# Mutating a minibinder against a Staphylococcus aureus DNA glycosylase

The starting design was a 65-residue helical minibinder that sat against the putative 3-methyladenine DNA glycosylase of Staphylococcus aureus, mainly through its third and fourth helices. All structures were predicted, and each outcome reflects how a model rated the variant's interface, with nothing measured.

Target sequence: MDFVNNDTRQIAKNLLGVKVIYQDTTQTYTGYIVETEAYLGLNDRAAHGYGGKITPKVTSLYKRGGTIYAHVMHTHLLINFVTKSEGIPEGVLIRAIEPEEGLSAMFRNRGKKGYEVTNGPGKWTKAFNIPRAIDGATLNDCRLSIDTKNRKYPKDIIASPRIGIPNKGDWTHKSLRYTVKGNPFVSRMRKSDCMFPEDTWK

Starting binder: MTEVAKEFRKKVKEDPDLAKFAEENPLVFSFLMGSEDDDDDGDEDDDKAASDLFMRKFEEWKAAQ

Co-folded model of the target and the binder:
């Protein structure tokens, strides 16, 4: 996947169904991305790069596309895949994963069973036991990788407003959150909107 | 837990084939039915929709056995 030369919104959509792999020394964790959000950098009032701000905590966001930008929010580690050329602070937040390998370890790491194990941006990172030190690493050249060949393809995708960005003018309402329609591992799903996971993929 | 969810959990315990299907789909079952210790005010329409979905997939599974 070309993180440098493609539109960040298109990358966010194309990541749905891509396999994420994290390899601990004793455990492999895998799952399929079911929810992403695009952050469009300098003009995006909700983005950490809004207005060209450069602080130590956002340094990785300004690196070349394919860099991992990880930061802590409310005690949760949030992981973004940086997009565009160096100096352009755009990226995709990975919000939720349909789990595959390592599920028993994920339950232990989360202290939770069921769909809540990975149905949120701080939940899947804790389930996979990903450390903050992943920040600034290059995707696929560290313990965190993606597999764009052994992947799933969504039957349908929903675009909707991003979660948790009130009072950002028009940006609060822009449809920059992308989900696999009906997948129960998407955050904040109502039961009546859910399908069996296998029925959400081609 | 709603009365709909309680009755469905009881039905699952009492039907060996349905119990097996739930055991093969534990994440989906847990999500659709909620945990036994869930004290949230559930939505009975939401729980009915969930149990109906689970039963449709069960009937497909059973027909394929």
């Amino acid at each position: 996947m070309d993180f440098v030369n493609n539109d960040t919104r298109q990358i966010a959509k194309n990541l749905l169904g891509v396999k994420v792999i994290y390899q601990d020394t004793t455990q492999t964790y895998t799952g399929y991305i079911v929810e992403t959000e695009a952050y469009l950098g300098l003009n995006d009032r909700a983005a950490h790069g809004y207005g060209g701000k450069i602080t130590p905590k956002v340094t990785s966001l300004y690196k070349r596309g394919g860099t991992i930008y990880a930061h802590v929010m409310h005690t949760h580690l949030l992981i973004n895949f940086v997009t565009k050329s160096e100096g352009i602070p755009e990226g995709v937040l990975i919000r939720a994963i349909e789990p595959e390998e390592g599920l028993s370890a994920m339950f232990r790491n989360r202290g939770k069973k069921g769909y809540e194990v990975t149905n949120g941006p701080g939940k899947w990172t804790k389930a996979f036991n990903i450390p903050r030190a992943i920040d600034g690493a290059t995707l696929n050249d560290c313990r965190l990788s993606i597999d764009t060949k052994n992947r799933k393809y969504p039957k349908d995708i929903i675009a909707s407003p991003r979660i948790g960005i009130p009072n950002k003018g028009d940006w609060t309402h822009k449809s920059l959150r992308y989900t696999v329609k009906g997948n129960p591992f998407v955050s904040r799903m109502r039961k009546s909107d859910c399908m069996f996971p296998e029925d959400t993929w081609k | 837990m709603t009365e709909v969810a309680k009755e469905f959990r009881k039905k699952v315990k009492e039907d060996p084939d349905l119990a097996k299907f739930a055991e093969e789909n534990p994440l989906v079952f847990s999500f659709l039915m909620g945990s036994e210790d869930d004290d949230d005010d559930g939505d009975e329409d939401d729980d009915k929709a969930a149990s109906d979905l689970f039963m449709r997939k069960f009937e497909e599974w059973k027909a394929a056995q």

On binder helix 3, Leu27 lay against target Leu103, Phe107, Gly114 and Phe185, while Phe31 met target Tyr115, Pro184, Lys191 and Cys194. Binder Phe21, Val28, Leu53, Phe54 and Lys57 gathered around target Phe196. Binder Asp43, Asp46 and Asp47 faced a basic, polar stretch formed by target Arg190, Lys191 and Ser192.

Each variant was made from the best design so far, called the parent, and compared with it. Residues numbered up to 65 below belong to the binder, and higher numbers to the target.

1. F31K with K57M ranked worse, and the binder could not be placed with confidence. Lysine put a charge where Phe31 had occupied a largely nonpolar site, while methionine could not keep Lys57's salt bridge to target Asp199. Either could have been responsible.

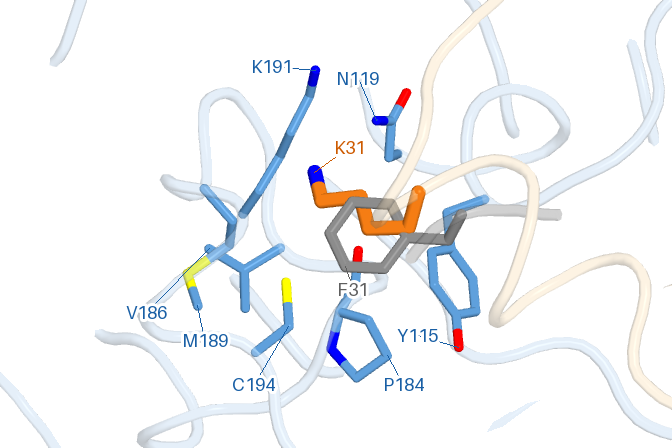
F31K near target Tyr115, Pro184, Lys191 and Cys194, with the old side chain gray, the new one orange and target residues blue. Dashes in these pictures mark polar contacts in a single prediction; the discussion ignores those that don't recur across predictions.

2. S35D with A49V weakened the modelled interaction, leaving the pose uncertain. Loop residue Ser35 had made no stable contact, whereas Ala49 had rested on target Ser192. A branched valine may have fitted poorly there, and it also favors helices less than alanine does.

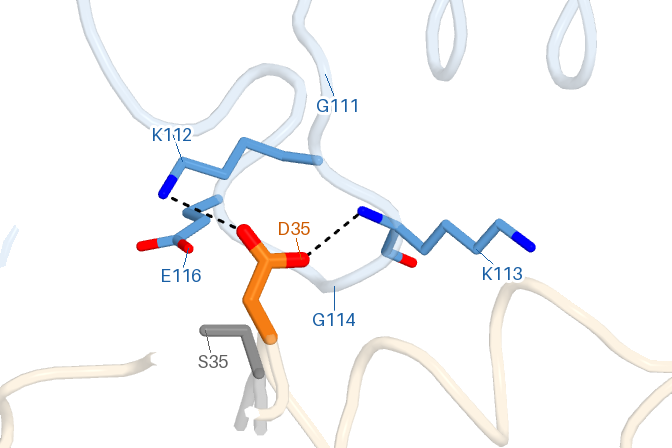
S35D near target Lys112, Lys113 and Glu116, with the parent overlaid on the new pose.

3. D45E with D46E ranked better and became the parent. Position 45 stayed out of the interface. Glu46 kept the aspartate's hydrogen bonds to target Lys191 and Ser192 and gained a salt bridge to Arg190, while binder Asp43 lost its own. The longer side chain may have engaged this basic stretch more comfortably, although its effect was not isolated.

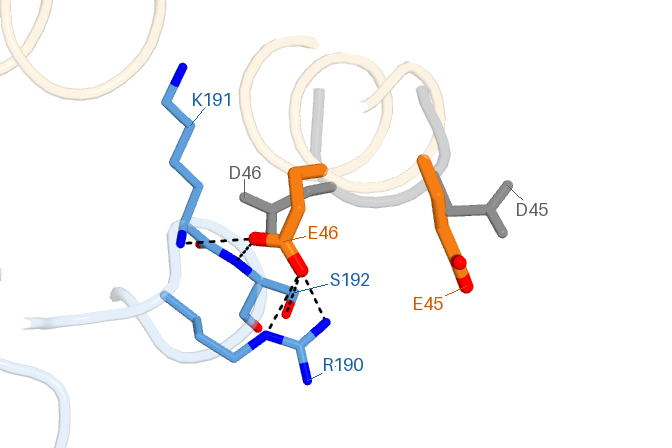
D46E and D45E with target Arg190, Lys191 and Ser192.

4. S30V with E46D was expected to reduce affinity. Val30 packed against target Phe107 and Gly114, where serine had only grazed the surface, but Asp46 lost the Arg190 salt bridge and the hydrogen bond to the Lys191 backbone. The binder also shifted, moving Leu27 off target Leu103 and Phe107 and separating Phe21 from Phe196. These losses plausibly outweighed the new packing.

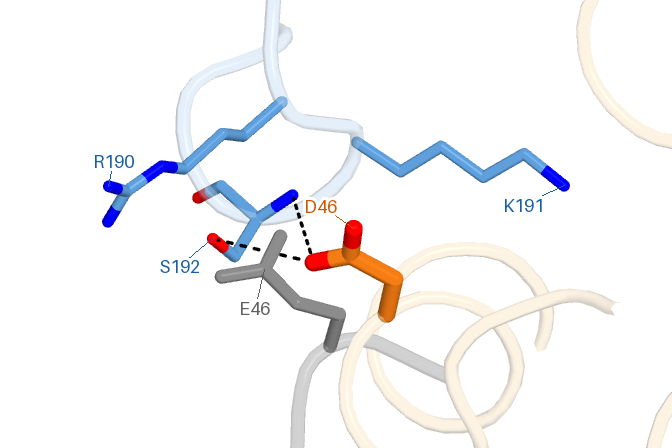
E46D beside target Arg190, Lys191 and Ser192.

5. L27K with S35V ranked far worse, and no reliable pose emerged. Since Ser35 had lacked a steady partner, the likelier cause was the charge introduced at position 27, where leucine had nestled among target Leu103, Phe107 and Phe185.

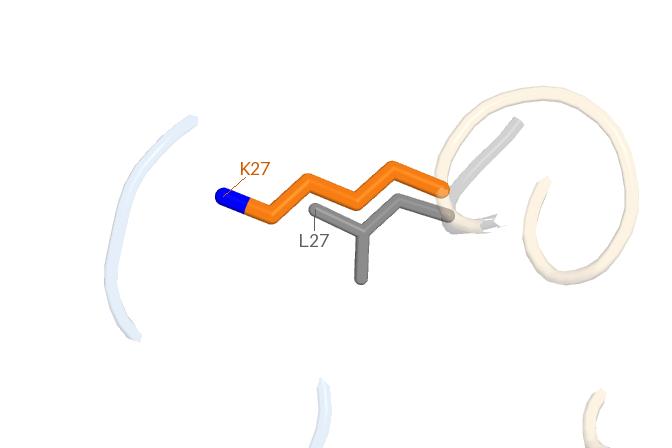
L27K with the parent overlaid on the new pose and no target residue near enough to draw.

6. With P26E, M33F and S51A the modelled interaction got stronger, and all three were carried forward. None of these positions held a steady target contact before or after. Elsewhere, binder Phe31 gained packing against Met189, and Lys57 lost a salt bridge that the parent had made to target Glu198. The contacts did not explain the gain, though effects on the binder's own helices were possible.

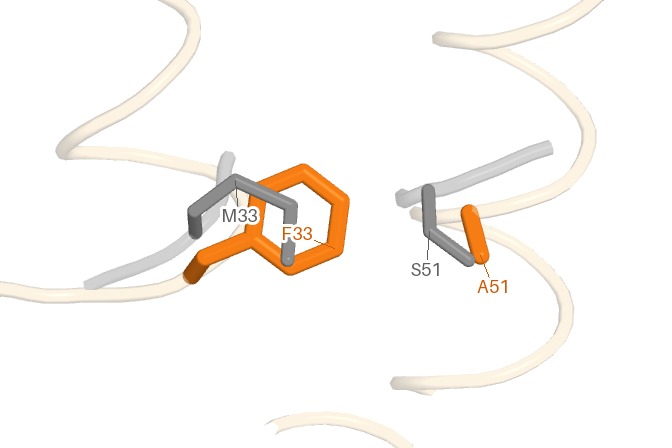
M33F and S51A, with no target residue near enough to draw.

7. E24K with S35D left the ranking about the same, so the parent was kept. Neither position engaged the target in either form. Binder Glu46 lost its hydrogen bonds to Lys191 and Ser192 at little apparent cost, suggesting that they were not decisive.

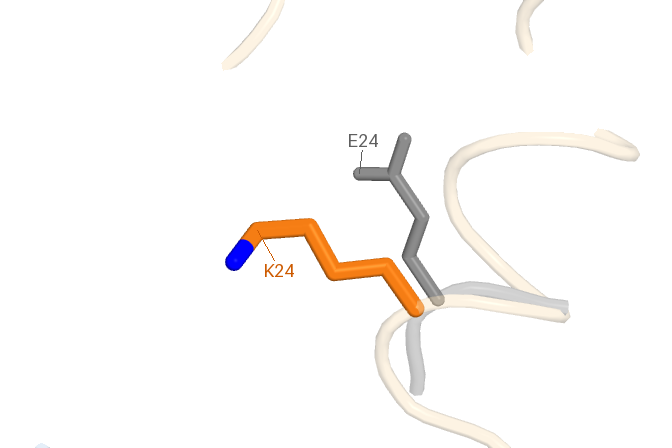
E24K, with no target residue within drawing range.

8. F31V with D47Q was expected to enhance affinity, and this variant became the parent. Val31 gave up the ring's packing on target Tyr115, Met189 and Cys194, but kept Pro184, reached Phe185 and hydrogen-bonded through its backbone to Lys191. Gln47 only brushed Lys191, with which aspartate had formed a salt bridge. Binder Leu27, Ala49 and Leu53 gained contacts with Pro99, Lys191 and Cys194, respectively. The smaller residue at 31 may have let both helices settle more snugly.

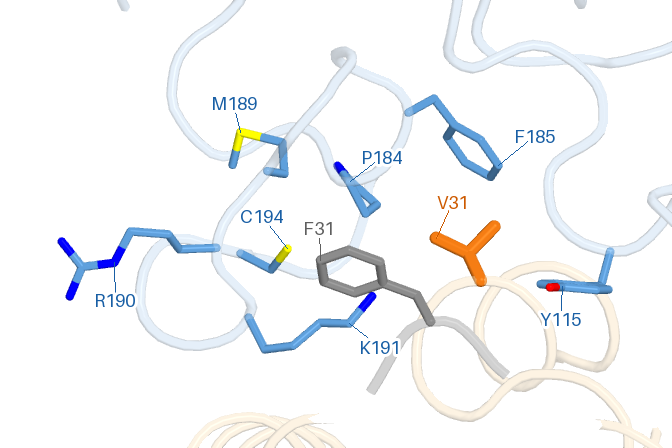
F31V among target Tyr115, Pro184, Phe185 and Lys191.

9. L32Q, D38W and L53F together ranked far worse, with no dependable placement of the binder. In the parent, Leu32 had touched target Cys194, Asp38 had hydrogen-bonded to Tyr115, and Leu53 had fitted against Cys194, Met195 and Phe196. Added polarity at 32, a lost hydrogen bond at 38 or crowding at 53 could each have contributed.

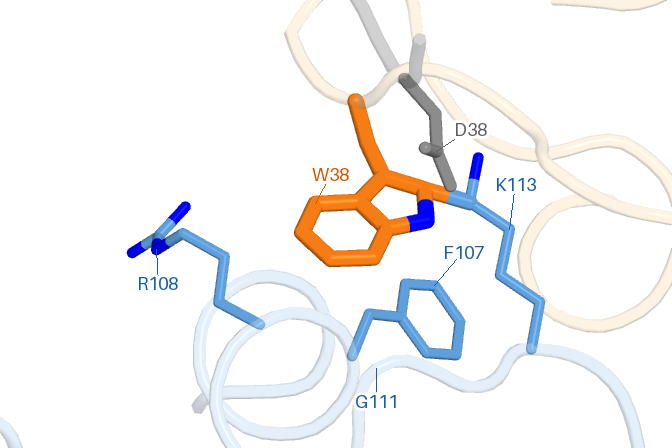
D38W near target Phe107, Arg108 and Lys113, with the parent overlaid on the new pose.

10. F21V with L53W made the modelled interaction much weaker and the pose unreliable. Both original residues had leaned on target Phe196. Shrinking one and enlarging the other probably spoiled the fit around that ring.

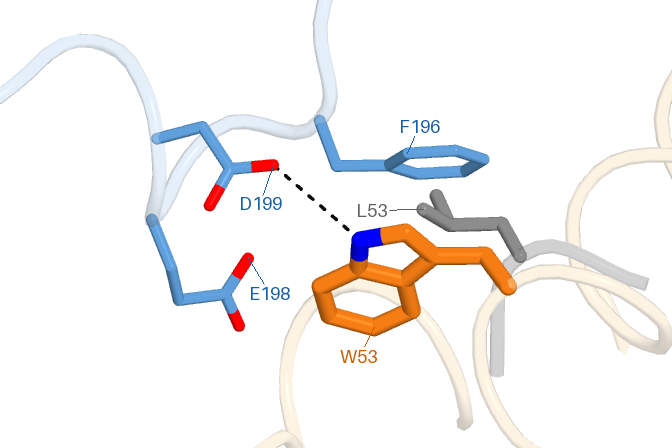
L53W near target Phe196, Glu198 and Asp199, with the parent overlaid on the new pose.

11. V31F, S35D and A49I were expected to reduce affinity sharply. Phe31 recovered its earlier contacts but lacked valine's Phe185 packing and backbone bond to Lys191. Asp35 lost the contact that Ser35 now made with target Tyr115, and Ile49 kept Ser192 but left Lys191. Binder Leu27 also slipped off Pro99 and Leu103, consistent with bulk at 31 or 49 disturbing the seating.

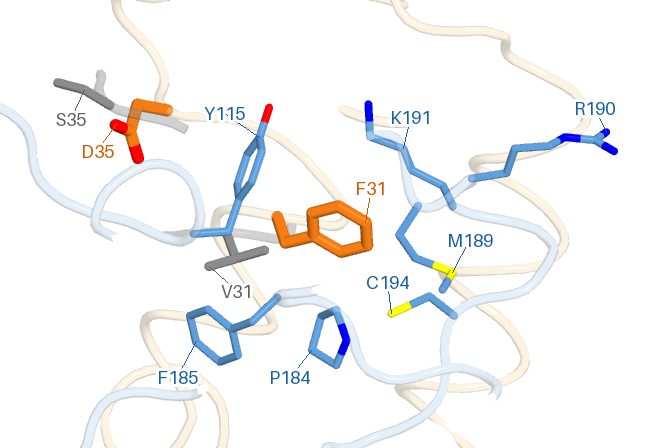
V31F and S35D with target Tyr115, Pro184, Phe185 and Lys191.

12. E46D with A49E ranked worse. Asp46 actually added a salt bridge to target Arg190 and hydrogen bonds to Ser192. However, Glu49 and binder Ala50 no longer touched Lys191, Val31 lost its backbone bond to that residue, and Leu32 left Cys194. The extra polar contacts apparently did not compensate.

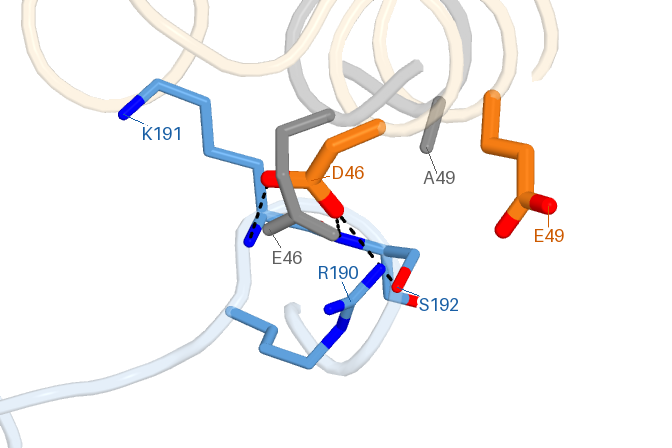
E46D and A49E beside target Arg190, Lys191 and Ser192.

13. The modelled interaction became much weaker with S30I and L53V. Ile30 lay against target Tyr115 as serine had, but Val53 scarcely reached Cys194 and Phe196 and lost Met195. Binder Val31 also lost its Phe185 contact and its bond to Lys191. Valine was probably too short to fill Leu53's place.

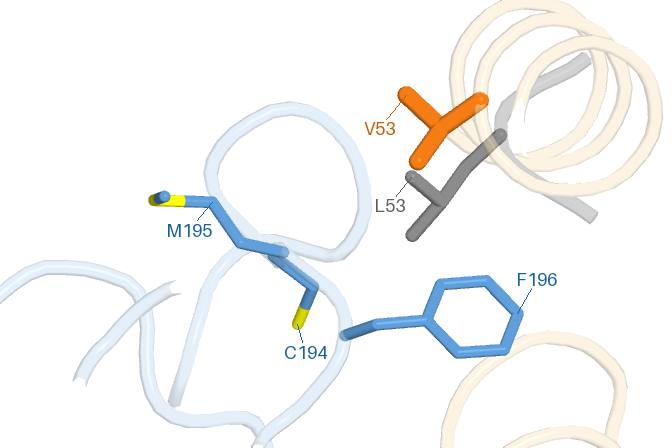
L53V with target Cys194, Met195 and Phe196.

14. E46D, F54Y and K57R ranked worse together. Asp46 formed a salt bridge to target Arg190, Tyr54 stayed on Phe196, and Arg57 kept lysine's partners while adding a salt bridge to Glu198. Binder Asp40 came close to the like-charged target Glu116, a possible penalty, but the contacts at the mutated sites offered no clear explanation.

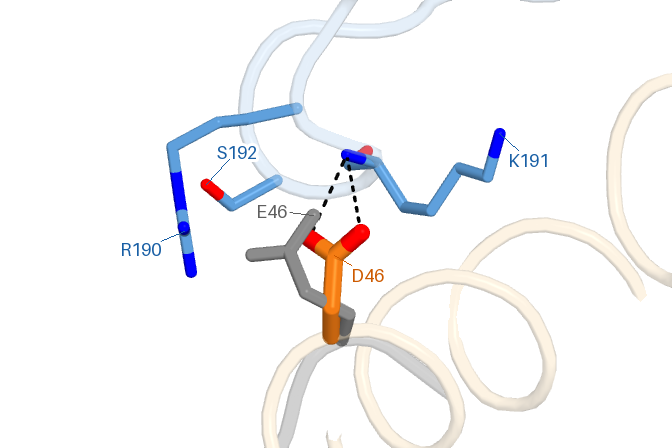
E46D with target Arg190, Lys191 and Ser192.

15. E45D, K48A and A49I were expected to lower affinity greatly. Positions 45 and 48 had no lasting target contact before or after. Ile49 again touched Ser192 but not Lys191, while binder Leu27 lost Pro99 and Val31 lost Phe185 and its backbone bond. The resemblance to variant 11 pointed toward bulk at 49, without isolating it.

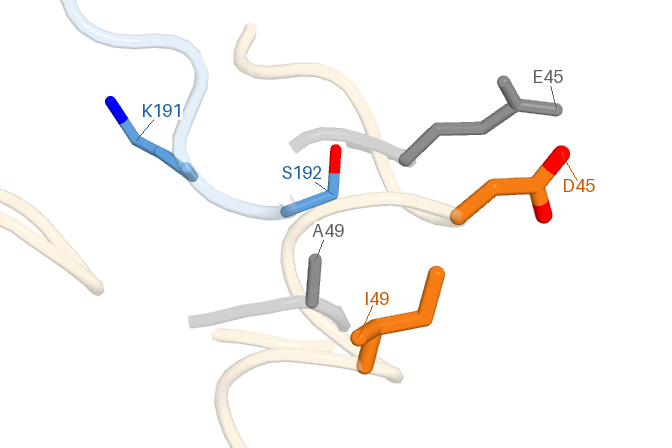
A49I and E45D with target Lys191 and Ser192.

16. L27W, L53W and K57F ranked far worse and gave no trustworthy pose. Both leucines had occupied nonpolar sites that may have been too tight for tryptophan, and phenylalanine could not replace Lys57's charge pairing with target Asp199.

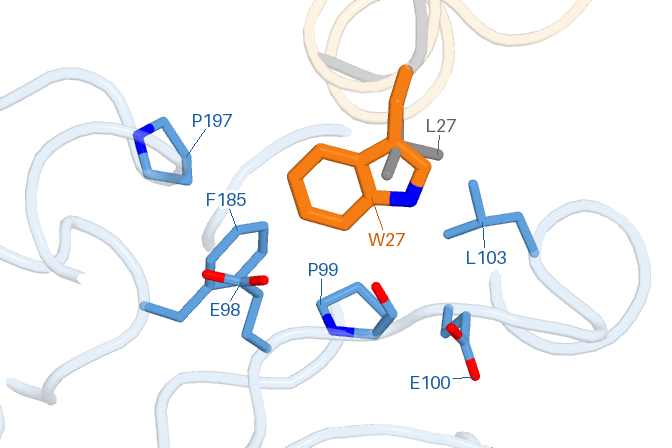
L27W near target Pro99, Leu103 and Phe185, with the parent overlaid on the new pose.

17. V28S with D38A greatly weakened the modelled interaction, and the binder's position became uncertain. Val28 had covered target Phe196 and Pro197, a surface poorly suited to a small polar serine. Alanine removed the carboxylate with which Asp38 could hydrogen-bond to Tyr115. The two effects could not be separated.

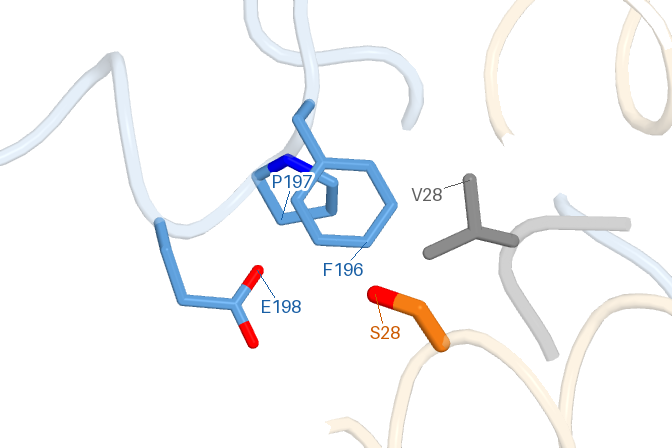
V28S beside target Phe196, Pro197 and Glu198.

18. G34F with A51F ranked worse. Neither ring found a pocket: Phe34 skimmed target Glu116 much as glycine had skimmed Tyr115, and position 51 remained outside the interface. The binder loop gained polar contacts with Arg110 and Glu116, but Asn25 left target Phe196, Val31 lost its bond to Lys191 and Glu46 left Arg190. Replacing a flexible glycine may have rearranged the loop at the expense of these contacts.

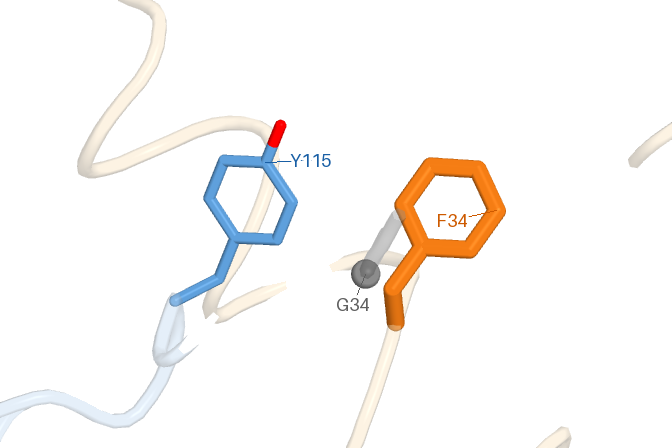
G34F near target Tyr115.

19. V31E with L32Y was expected to reduce affinity severely, and the complex could not be modelled confidently. Glutamate brought a charge to the position facing target Pro184 and Phe185, while tyrosine added bulk where Leu32 had met Cys194. Both were plausible mismatches.

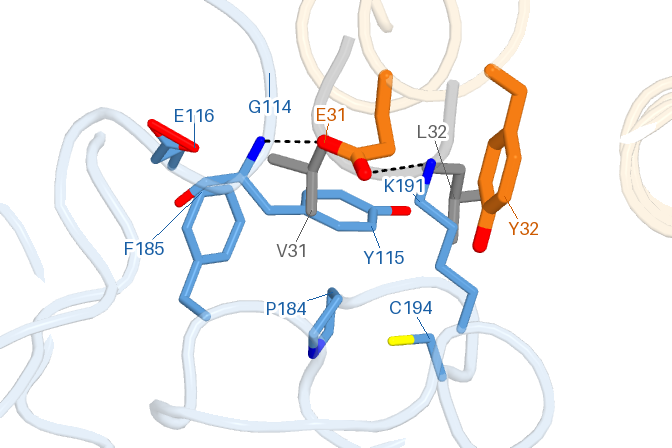
V31E and L32Y with target Tyr115, Pro184, Phe185 and Cys194.

The best design overall was variant 8, carrying P26E, F31V, M33F, D45E, D46E, D47Q and S51A. It ranked far better than the start, and its predicted interface was moderately confident.

Final binder: MTEVAKEFRKKVKEDPDLAKFAEENELVFSVLFGSEDDDDDGDEEEQKAAADLFMRKFEEWKAAQ

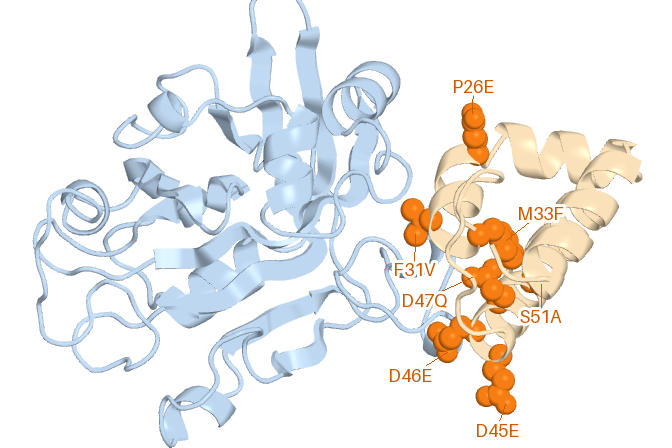
The final complex, with the target pale blue, the binder pale orange and side chains that differ from the start as orange spheres.

Because mutations always came in groups, the preferences at single positions remained inferences. The predictions favored a closely fitted nonpolar core: binder Leu27 against target Pro99, Leu103, Phe107 and Phe185, a compact Val31 against Pro184 and Phe185, Leu32 on Cys194, and Leu53 across Cys194, Met195 and Phe196. Nonpolar Phe21, Val28 and Phe54 completed the binder's cover of Phe196, and a small alanine at 49 suited the approach to target Lys191 and Ser192.

Around that core, the favored design placed Glu46 by target Arg190 and Lys191, Asp38 by Tyr115 and Lys57 by Asp199, although extra salt bridges did not ensure a better rank. The predictions disfavored variants with a charge at 27 or 31, a polar residue at 28 or 32, a larger residue at 49, or either valine or an aromatic ring in place of Leu53.